Editing an antibody against a GIY-YIG domain protein

The target is a GIY-YIG domain-containing protein from Bacteroidota: MFQSIEKLKHEGFEGFKTIQELNNNHDIIPKQKGVYFILNDKTIEPVFLETGCGGYYKQKNPNVIPEVLKKNWVKHTHTLYIGKANNLRRRLKLYLDFGKGRPVSHQGGRYIWQLSHSDDLIVCWKILDSEVPRSIEEELIRSFKSQFGDRPFANLQD

The starting binder is an antibody Fv: VH: EVQLVQSGAEVKKPGESLKISCKGSGYSIANYFIGWVRQMPGKGLEWMGIILPGSTVKRYSPSFQGQVTISADKSISTAYLQWSSLKASDTAMYYCARRNNISQSLEFWGQGTLVTVSS VL: DIVMTQSPDSLAVSLGERATINCKSSQSLSDDDGDTNYLAWYQQKPGQPPKLLIYWASTRESGVPDRFSGSGSGTDFTLTISSLQAEDVAVYYCQQSLGHESTFGQGTKVEIK

In silico complex, binder last:
Amino acid sequence: MFQSIEKLKHEGFEGFKTIQELNNNHDIIPKQKGVYFILNDKTIEPVFLETGCGGYYKQKNPNVIPEVLKKNWVKHTHTLYIGKANNLRRRLKLYLDFGKGRPVSHQGGRYIWQLSHSDDLIVCWKILDSEVPRSIEEELIRSFKSQFGDRPFANLQD
Amino acid sequence: EVQLVQSGAEVKKPGESLKISCKGSGYSIANYFIGWVRQMPGKGLEWMGIILPGSTVKRYSPSFQGQVTISADKSISTAYLQWSSLKASDTAMYYCARRNNISQSLEFWGQGTLVTVSS
Amino acid sequence: DIVMTQSPDSLAVSLGERATINCKSSQSLSDDDGDTNYLAWYQQKPGQPPKLLIYWASTRESGVPDRFSGSGSGTDFTLTISSLQAEDVAVYYCQQSLGHESTFGQGTKVEIK
């Protein structure tokens, strides 16, 4: 599932919109609870920016040095970040606002905004009916760690 | 010293293409957004769009989306504003400006490029 | 899209008198905490590029005289020139810069009465 968008579709994930597309219309994101992925559909290592497009909340520089990004990079996967939400639209809107340079608090997944092609990254989501989003997210991250030996690129440690 | 130096004035005919430039010096161009501002004769300032050089990240005003192309070449510290087919209504002064990362204001301005489009 | 509206469109003020320019945004320009307002003021003299005067609604840019002050929050902002000087004859613009996408007000021309 972490190497094929088609396998993600088979697992019931929907959307598969670029960040640029969602910046133009985020209303297609459901208001329901679920899990979501941030994907890179290119297999080669990206260009890591010293300064990305993320906003400066409380005037704090959100950027890390490119060496940190290179060290965290996980090869041979489309998956950059795995997240959860009680309201997918609200959570992903916060993500999008940060990438638009708005001064919003954003920690989980912020490394994606230092990728030179951040607007081209793909977002997909899966609505959960009875499942707890935290539990599904934990299972997905464990599965990723089992396959690749580390968390996804932008899944920061505690 | 931070400087933005724009390409010289242009006199063009409708239907011609044009690419004007804004060269930055005294700072790392890849670390700052460069914005473009139009001012038609006797009119106010219009925000056209902004780019982070070396990335795909750029934003356009709705009024200019699809009307112009903003691009950059960080290897020569230069941002560009480009038309595929000029109209007489494109006659204006065009400014580039460097955005401050913290305040998000346009703190350094180029001298302007006058574009005249007439038959 | 955030719409910026200035008033008045033009203003004639006697030398040494107070000039006041208003700017209204269609949306709040404050951050989530309400502490910082992303509103800037620019001065443009004839034949010159614009010059940044004030950012964050009330912070003067380096080298800007004390007679220029900004105030306001949320959606309503004011630029004040406490004692108009001859060199202050210009067009003044407000700008929202809450994110990368930005908007200018239409401008206010300040003249000597």
């Amino acid at each position: 599932m972490f190497q094929s968008i088609e396998k993600l579709k088979h697992e019931g994930f929907e959307g598969f919109k670029t960040i640029q597309e969602l910046n133009n219309n985020h209303d297609i994101i459901p208001k329901q609870k679920g899990v979501y992925f941030i994907l890179n559909d290119k297999t080669i290592e990206p260009v890591f920016l010293e300064t990305g497009c993320g906003g400066y909340y409380k005037q704090k520089n959100p950027n890390v040095i490119p060496e940190v990004l290179k060290k965290n990079w996980v090869k041979h996967t489309h998956t950059l970040y795995i997240g959860k939400a009680n309201n997918l639209r609200r959570r992903l809107k916060l993500y999008l606002d940060f990438g638009k340079g708005r001064p919003v608090s954003h920690q989980g997944g912020r490394y994606i905004w230092q990728l030179s092609h951040s607007d081209d990254l793909i977002v997909c989501w899966k609505i959960l009916d009875s499942e707890v989003p935290r539990s599904i997210e934990e299972e997905l991250i464990r599965s990723f760690k089992s396959q690749f030996g580390d968390r996804p690129f932008a899944n920061l440690q505690d | 010293e931070v400087q933005l130096v724009q390409s010289g004035a242009e006199v063009k005919k409708p239907g011609e293409s044009l690419k004007i430039s804004c060269k930055g010096s005294g700072y790392s161009i890849a670390n700052y957004f460069i914005g473009w501002v139009r001012q038609m004769p006797g009119k106010g300032l219009e925000w056209m769009g902004i780019i982070l050089p070396g990335s795909t990240v750029k934003r356009y005003s709705p009024s200019f989306q699809g009307q112009v192309t903003i691009s950059a070449d960080k290897s020569i510290s230069t941002a560009y504003l480009q038309w595929s087919s000029l109209k007489a209504s494109d006659t204006a002064m065009y400014y580039c400006a460097r955005r401050n990362n913290i305040s998000q204001s346009l703190e350094f301005w180029g001298q302007g490029t006058l574009v005249t489009v007439s038959s | 899209d955030i719409v910026m509206t200035q008033s008045p469109d033009s203003l004639a003020v006697s030398l040494g008198e107070r000039a006041t320019i208003n700017c209204k945004s269609s949306q709040s320009l404050s951050d989530d905490d309400g502490d910082t307002n992303y509103l800037a003021w620019y001065q443009q003299k004839p034949g010159q590029p614009p010059k940044l005067l004030i950012y964050w609604a009330s912070t003067r840019e380096s080298g800007v005289p004390d007679r220029f002050s900004g105030s306001g929050s949320g959606t309503d902002f004011t630029l004040t020139i406490s004692s108009l000087q001859a060199e202050d004859v210009a067009v003044y613009y407000c700008q929202q810069s809450l994110g990368h996408e930005s908007t200018f007000g239409q401008g206010t021309k300040v003249e000597i009465k």

The site consists mostly of target loops, around Leu49 to Gln59, Gly99 to Pro103 and Ser116 to Asp120, with some helical residues, including Asn23. The antibody meets it with all six of its binding loops, the CDRs. Numbering is sequential along each chain, and residues without a heavy-chain or light-chain label belong to the target.

All structures and binding effects here, however believable, are computed rather than measured. Each candidate is made from and compared with the template, the best design so far.

1. What happens with leucine in place of heavy-chain Phe33 and alanine in place of heavy-chain Asn101? The candidate is predicted to bind much more weakly. The original side chains rest against Cys53 and Tyr56, respectively. Shrinking them may remove support, but the candidate cannot be placed reliably enough to tell.

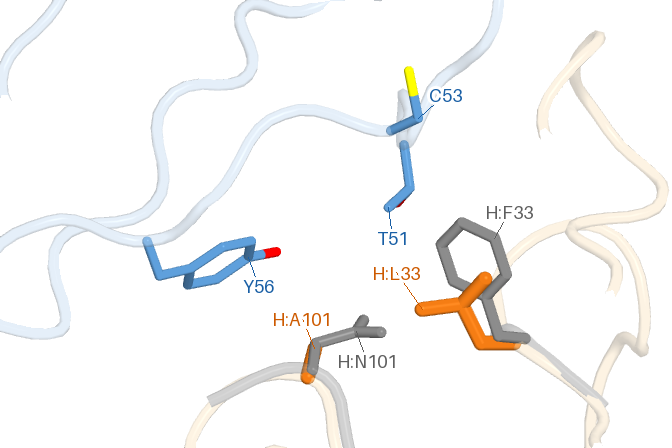
Heavy-chain Leu33 and Ala101 overlaid on the template's pose near Thr51, Cys53 and Tyr56, with old side chains gray, new ones orange and target residues blue. In every panel, a dashed line is a polar contact in that particular model; the text counts only contacts that most of the models share.

2. How about isoleucine in place of heavy-chain Phe33 and glycine in place of light-chain Leu98? Predicted binding is much weaker. Isoleucine loses the ring's contact with Cys53, and glycine only grazes Arg102 and Pro103, where leucine packed. New hydrogen bonds elsewhere apparently cannot compensate.

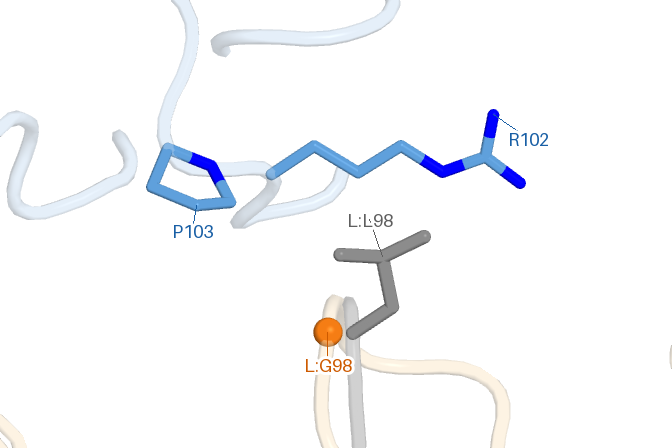
Glycine in place of light-chain Leu98, beside Arg102 and Pro103.

3. What comes of leucine in place of heavy-chain Asn101 and threonine in place of heavy-chain Ile102? This candidate is predicted to bind more tightly and becomes the template. Both CDR-H3 positions still touch Tyr56, and the second keeps Gln59. Heavy-chain Gln104 and light-chain His100 gain hydrogen bonds to the target backbone. Leucine may suit the aromatic ring better than asparagine, though neither edit is tested alone.

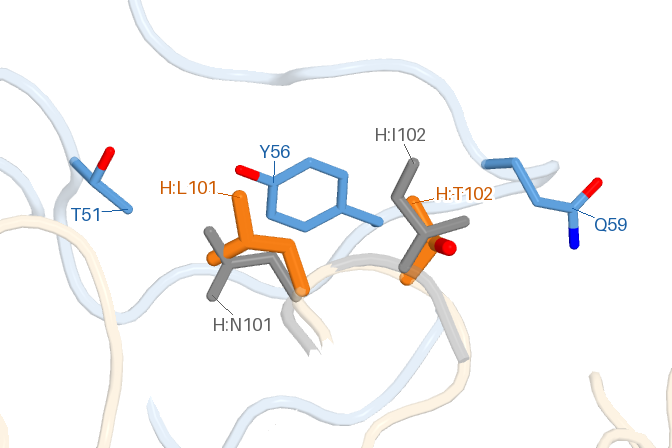
Heavy-chain Leu101 and Thr102 with Thr51, Tyr56 and Gln59.

4. Do alanine in place of heavy-chain Arg59 and isoleucine in place of light-chain Leu98 help? No, the pair is predicted to bind more weakly. Isoleucine preserves the packing against Arg102 and Pro103, so the likelier cost is the arginine's lost salt bridge to Asp119.

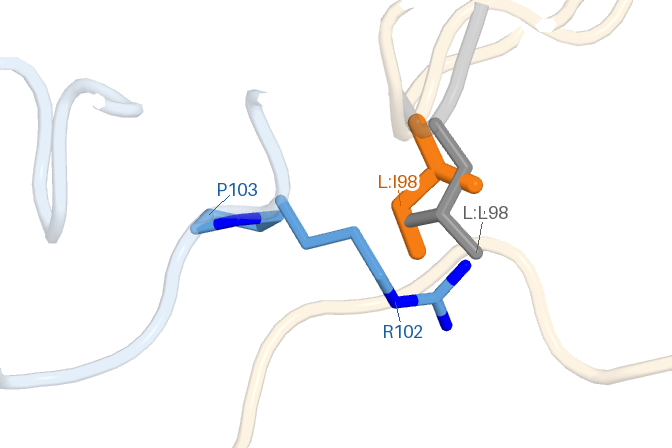
Isoleucine in place of light-chain Leu98, beside Arg102 and Pro103.

5. What about asparagine in place of both heavy-chain Ser55 and light-chain Asp31? Modelled binding weakens sharply. The heavy-chain position trades Ser116 for Leu49, while the light-chain position stays against Pro103 but loses its charge. Either change could be responsible.

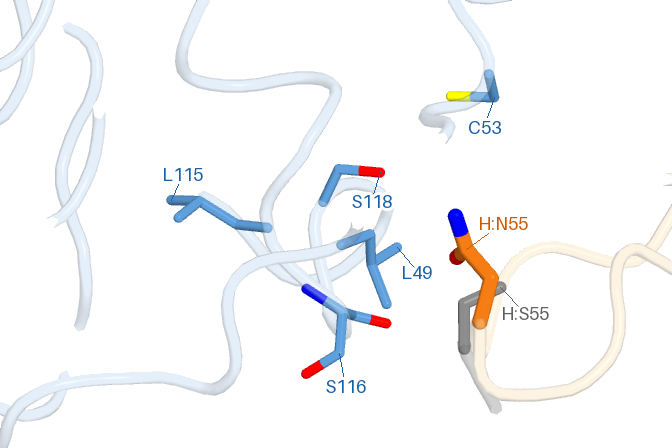
Asparagine in place of heavy-chain Ser55, near Leu49 and Ser116.

6. How do phenylalanine in place of light-chain Asp32 and asparagine in place of light-chain Asp33 fare? Predicted binding is about the same, and the template stays. The ring, like the aspartate before it, only brushes the target. Asparagine keeps the hydrogen bond to Tyr57 but loses the salt bridge to Lys58, suggesting that this charge pair is dispensable.

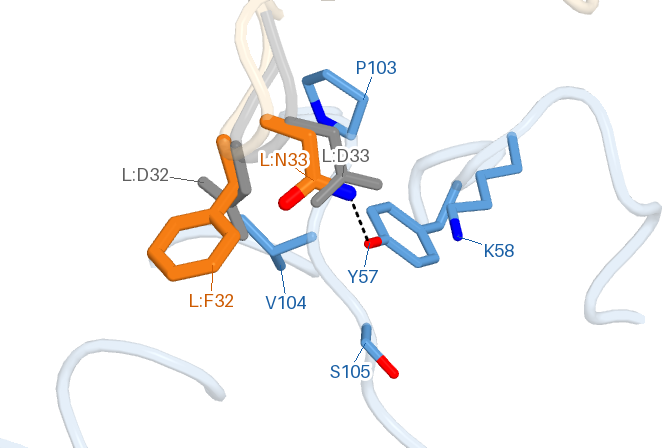
Light-chain Phe32 and Asn33 with Tyr57, Lys58 and Pro103.

7. What follows from asparagine in place of heavy-chain Ser55 and glutamate in place of heavy-chain Arg59? The result is predicted to bind far more weakly. Asparagine again shifts from Ser116 to Leu49, and neighbouring heavy-chain Thr56 loses its hydrogen bonds to Ser116. Glutamate gives up the salt bridge and may be repelled by Asp119.

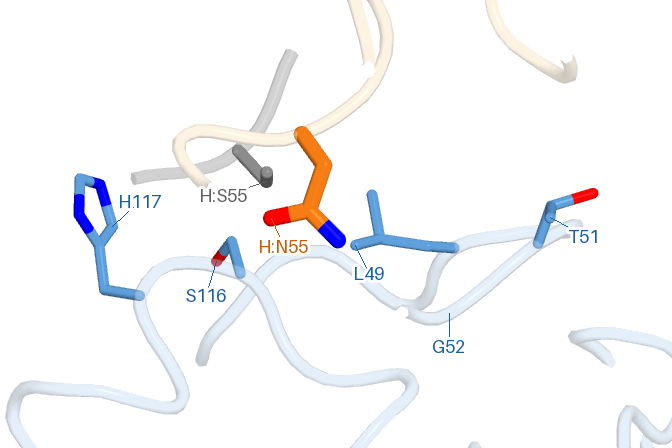
Asparagine in place of heavy-chain Ser55, with Leu49, Ser116 and His117.

8. Does binding change with leucine in place of heavy-chain Ser55 and phenylalanine in place of heavy-chain Leu101? It is predicted to become much weaker. The new leucine adds Leu49 and Cys53 to its contacts, and the ring adds Thr51. However, heavy-chain Val57 leaves Cys53 and heavy-chain Gln104 loses its bond to Gly101, so the extra bulk may displace its neighbours.

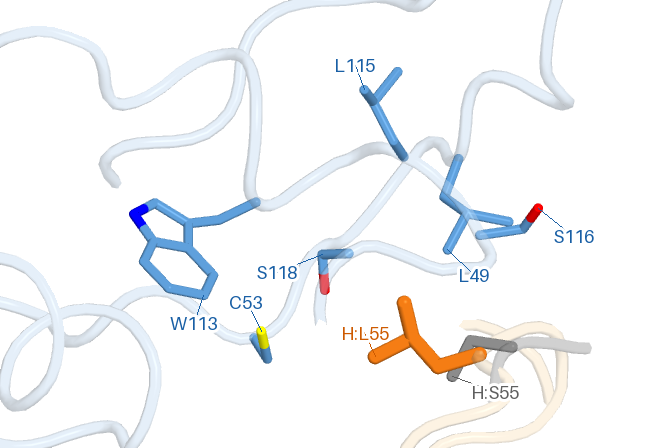
Leucine in place of heavy-chain Ser55, near Leu49, Cys53 and Ser116.

9. What do histidine in place of heavy-chain Arg59 and leucine in place of heavy-chain Gln104 do? They greatly weaken predicted binding. Histidine, shorter and mostly neutral, loses the bridge to Asp119. Leucine's side chain cannot make glutamine's hydrogen bond to the Gly101 backbone, and light-chain Leu98 also slips off Arg102.

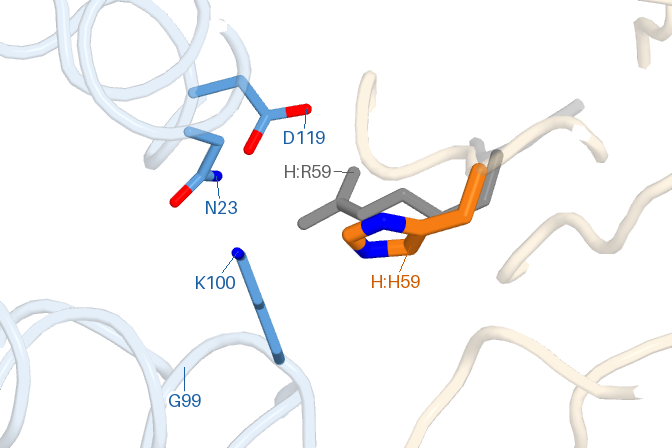
Histidine in place of heavy-chain Arg59, with Asn23, Gly99 and Asp119.

10. How about aspartate in place of heavy-chain Thr102 and phenylalanine in place of light-chain Tyr38? This candidate is predicted to bind about as tightly as the template, which is retained. Aspartate still lies against Tyr56 and Gln59, and the ring meets Pro103 without its hydroxyl. Light-chain Asp33 loses its hydrogen bond to Tyr57, at no evident net cost.

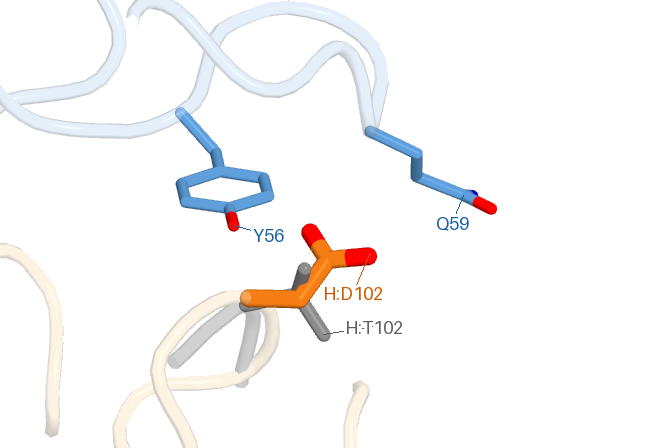
Aspartate in place of heavy-chain Thr102, beside Tyr56 and Gln59.

11. What happens in CDR-L3 with leucine in place of light-chain Gly99 and tyrosine in place of light-chain His100? Computed binding falls steeply. Leucine packs against Arg102, which glycine only skimmed, but tyrosine lacks histidine's hydrogen bonds to the target backbone at Gly99 and Gly101. Losing those bonds, or glycine's flexibility, could explain the drop.

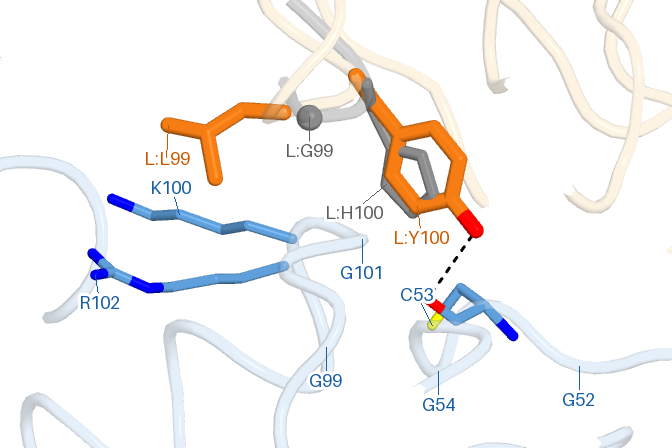
Light-chain Leu99 and Tyr100 with the target's Cys53 and Gly99 to Arg102.

12. And asparagine in place of heavy-chain Thr102, with serine in place of light-chain Asp32? The candidate is predicted to bind more tightly, so both edits enter the template. Asparagine keeps Tyr56 and Gln59, and serine remains at the fringe. Heavy-chain Leu101 gains Thr51 while light-chain His100 stops packing against Cys53. These small shifts do not clearly explain the gain.

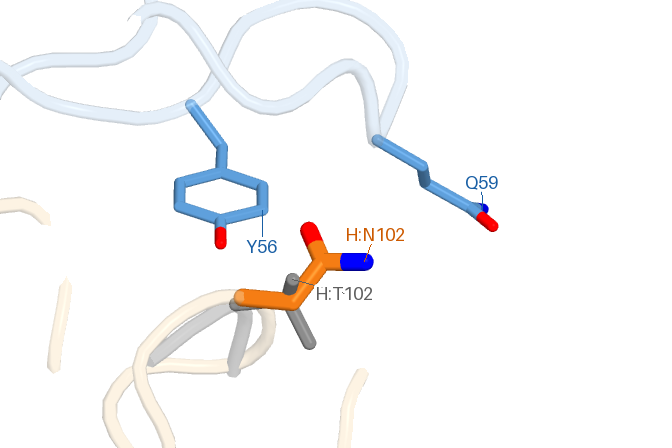
Asparagine in place of heavy-chain Thr102, beside Tyr56 and Gln59.

13. What is the effect of glycine in place of heavy-chain Asn31 and lysine in place of light-chain Gly99? Much weaker binding is predicted. Glycine forfeits the hydrogen bond to Glu50 and most of the contact with Thr51. Lysine brings a positive charge close to Arg102, where repulsion is likely.

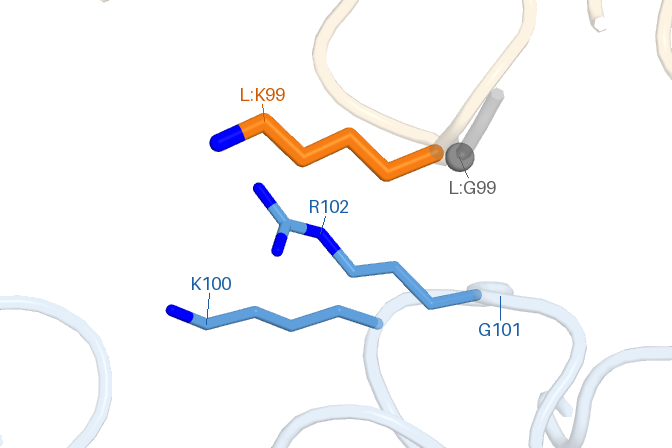
Lysine in place of light-chain Gly99, near Lys100, Gly101 and Arg102.

14. How do phenylalanine in place of light-chain Ser32 and leucine in place of light-chain Tyr38 fare? This version is predicted to bind more weakly. Phenylalanine settles against Tyr57, which serine hardly reached, and leucine still meets Pro103. Proline often stacks well on aromatic rings, so losing tyrosine's may matter, but the contacts leave the cause open.

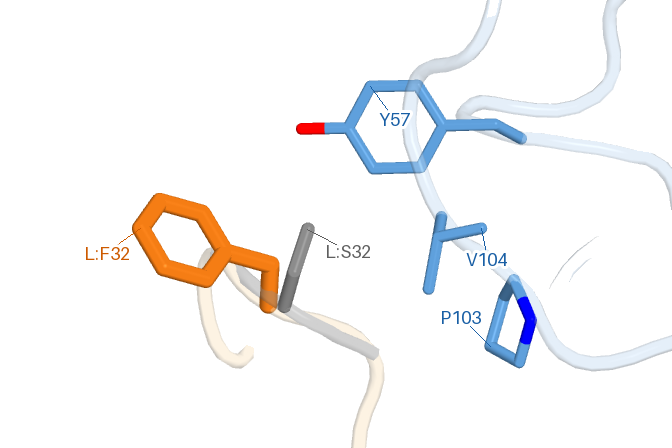
Phenylalanine in place of light-chain Ser32, with Tyr57, Pro103 and Val104.

15. What about arginine in place of heavy-chain Ser55 and aspartate in place of light-chain Ser32? Predicted binding is far weaker. Arginine exchanges Ser116 for Leu49, Cys53 and a hydrogen bond to Ser118, while aspartate gains bonds to Ser105. Heavy-chain Asn31 loses Thr51, hinting that the new contacts come at the expense of the overall fit.

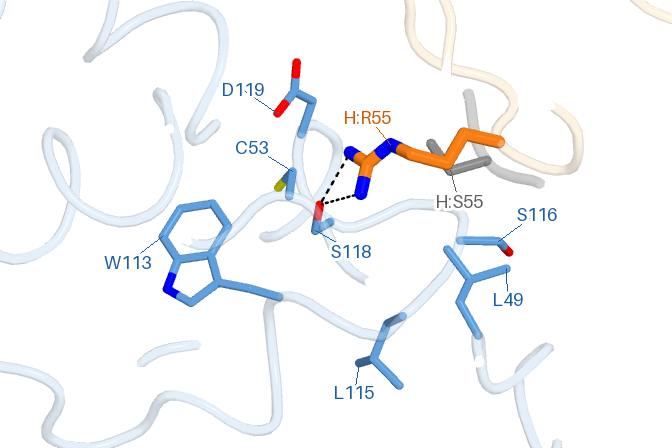
Arginine in place of heavy-chain Ser55, near Leu49, Cys53 and Ser118.

16. Do phenylalanine in place of heavy-chain Leu52 and lysine in place of heavy-chain Arg59 make a difference? Yes, the candidate is predicted to bind much more weakly. The ring keeps the target's Gly52 but swaps Cys53 for Thr51. Lysine, though positive, scarcely reaches Asp119, suggesting that the bridge needs arginine's length and shape.

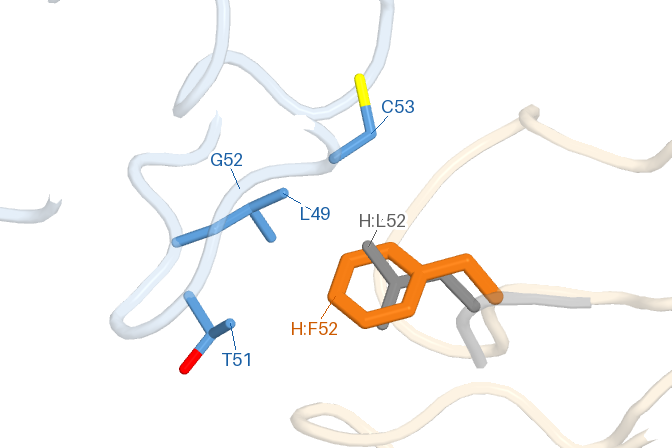
Phenylalanine in place of heavy-chain Leu52, with Thr51, Gly52 and Cys53.

17. What comes of asparagine in place of both heavy-chain Thr56 and light-chain His100? The pair is predicted to bind more weakly. Threonine's hydrogen bonds to Ser116 vanish, as does the packing of heavy-chain Ser55 there. The light-chain asparagine holds Cys53 and Lys100 but drops histidine's bonds to the target's Gly99 and Gly101.

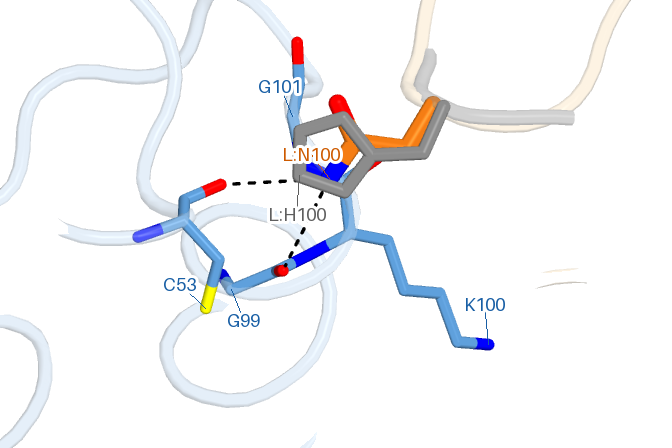
Asparagine in place of light-chain His100, with the target's Cys53 and Gly99 to Gly101.

The best design overall is candidate 12, which carries heavy-chain Leu101, heavy-chain Asn102 and light-chain Ser32. Its interface is modelled with confidence, and it is predicted to bind more tightly than the starting antibody.

Its sequence is: VH: EVQLVQSGAEVKKPGESLKISCKGSGYSIANYFIGWVRQMPGKGLEWMGIILPGSTVKRYSPSFQGQVTISADKSISTAYLQWSSLKASDTAMYYCARRNLNSQSLEFWGQGTLVTVSS VL: DIVMTQSPDSLAVSLGERATINCKSSQSLSDSDGDTNYLAWYQQKPGQPPKLLIYWASTRESGVPDRFSGSGSGTDFTLTISSLQAEDVAVYYCQQSLGHESTFGQGTKVEIK

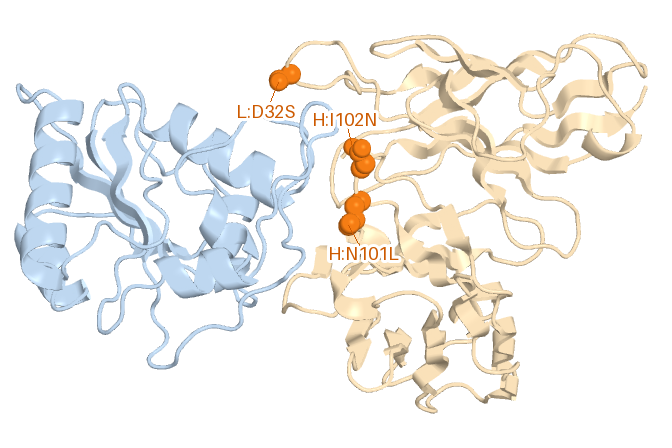
The final complex, with the target pale blue, the binder pale orange and side chains that differ from the start as orange spheres.

Because the edits come in pairs, what this target wants at any one position is an inference. In CDR-H2, the predictions favor heavy-chain Arg59 reaching Asp119, with small heavy-chain Ser55 and hydrogen-bonding heavy-chain Thr56 against Ser116. They favor hydrophobic packing from heavy-chain Phe33 and Leu52 at Cys53, heavy-chain Leu101 at Tyr56, and light-chain Leu98 plus an aromatic ring at light-chain position 38 around Pro103. Polar side chains complete the interface, with heavy-chain Asn31 bonding to Glu50, and heavy-chain Gln104 and light-chain His100 to the target backbone.

Heavy-chain position 102 and light-chain position 32 appear more tolerant, with modest, neutral, polar side chains the best combination tried. The predictions argue against enlarging heavy-chain Ser55 or light-chain Gly99, replacing heavy-chain Arg59 even with lysine, putting positive charge beside Arg102, or trading hydrogen bonds to the target backbone for extra bulk.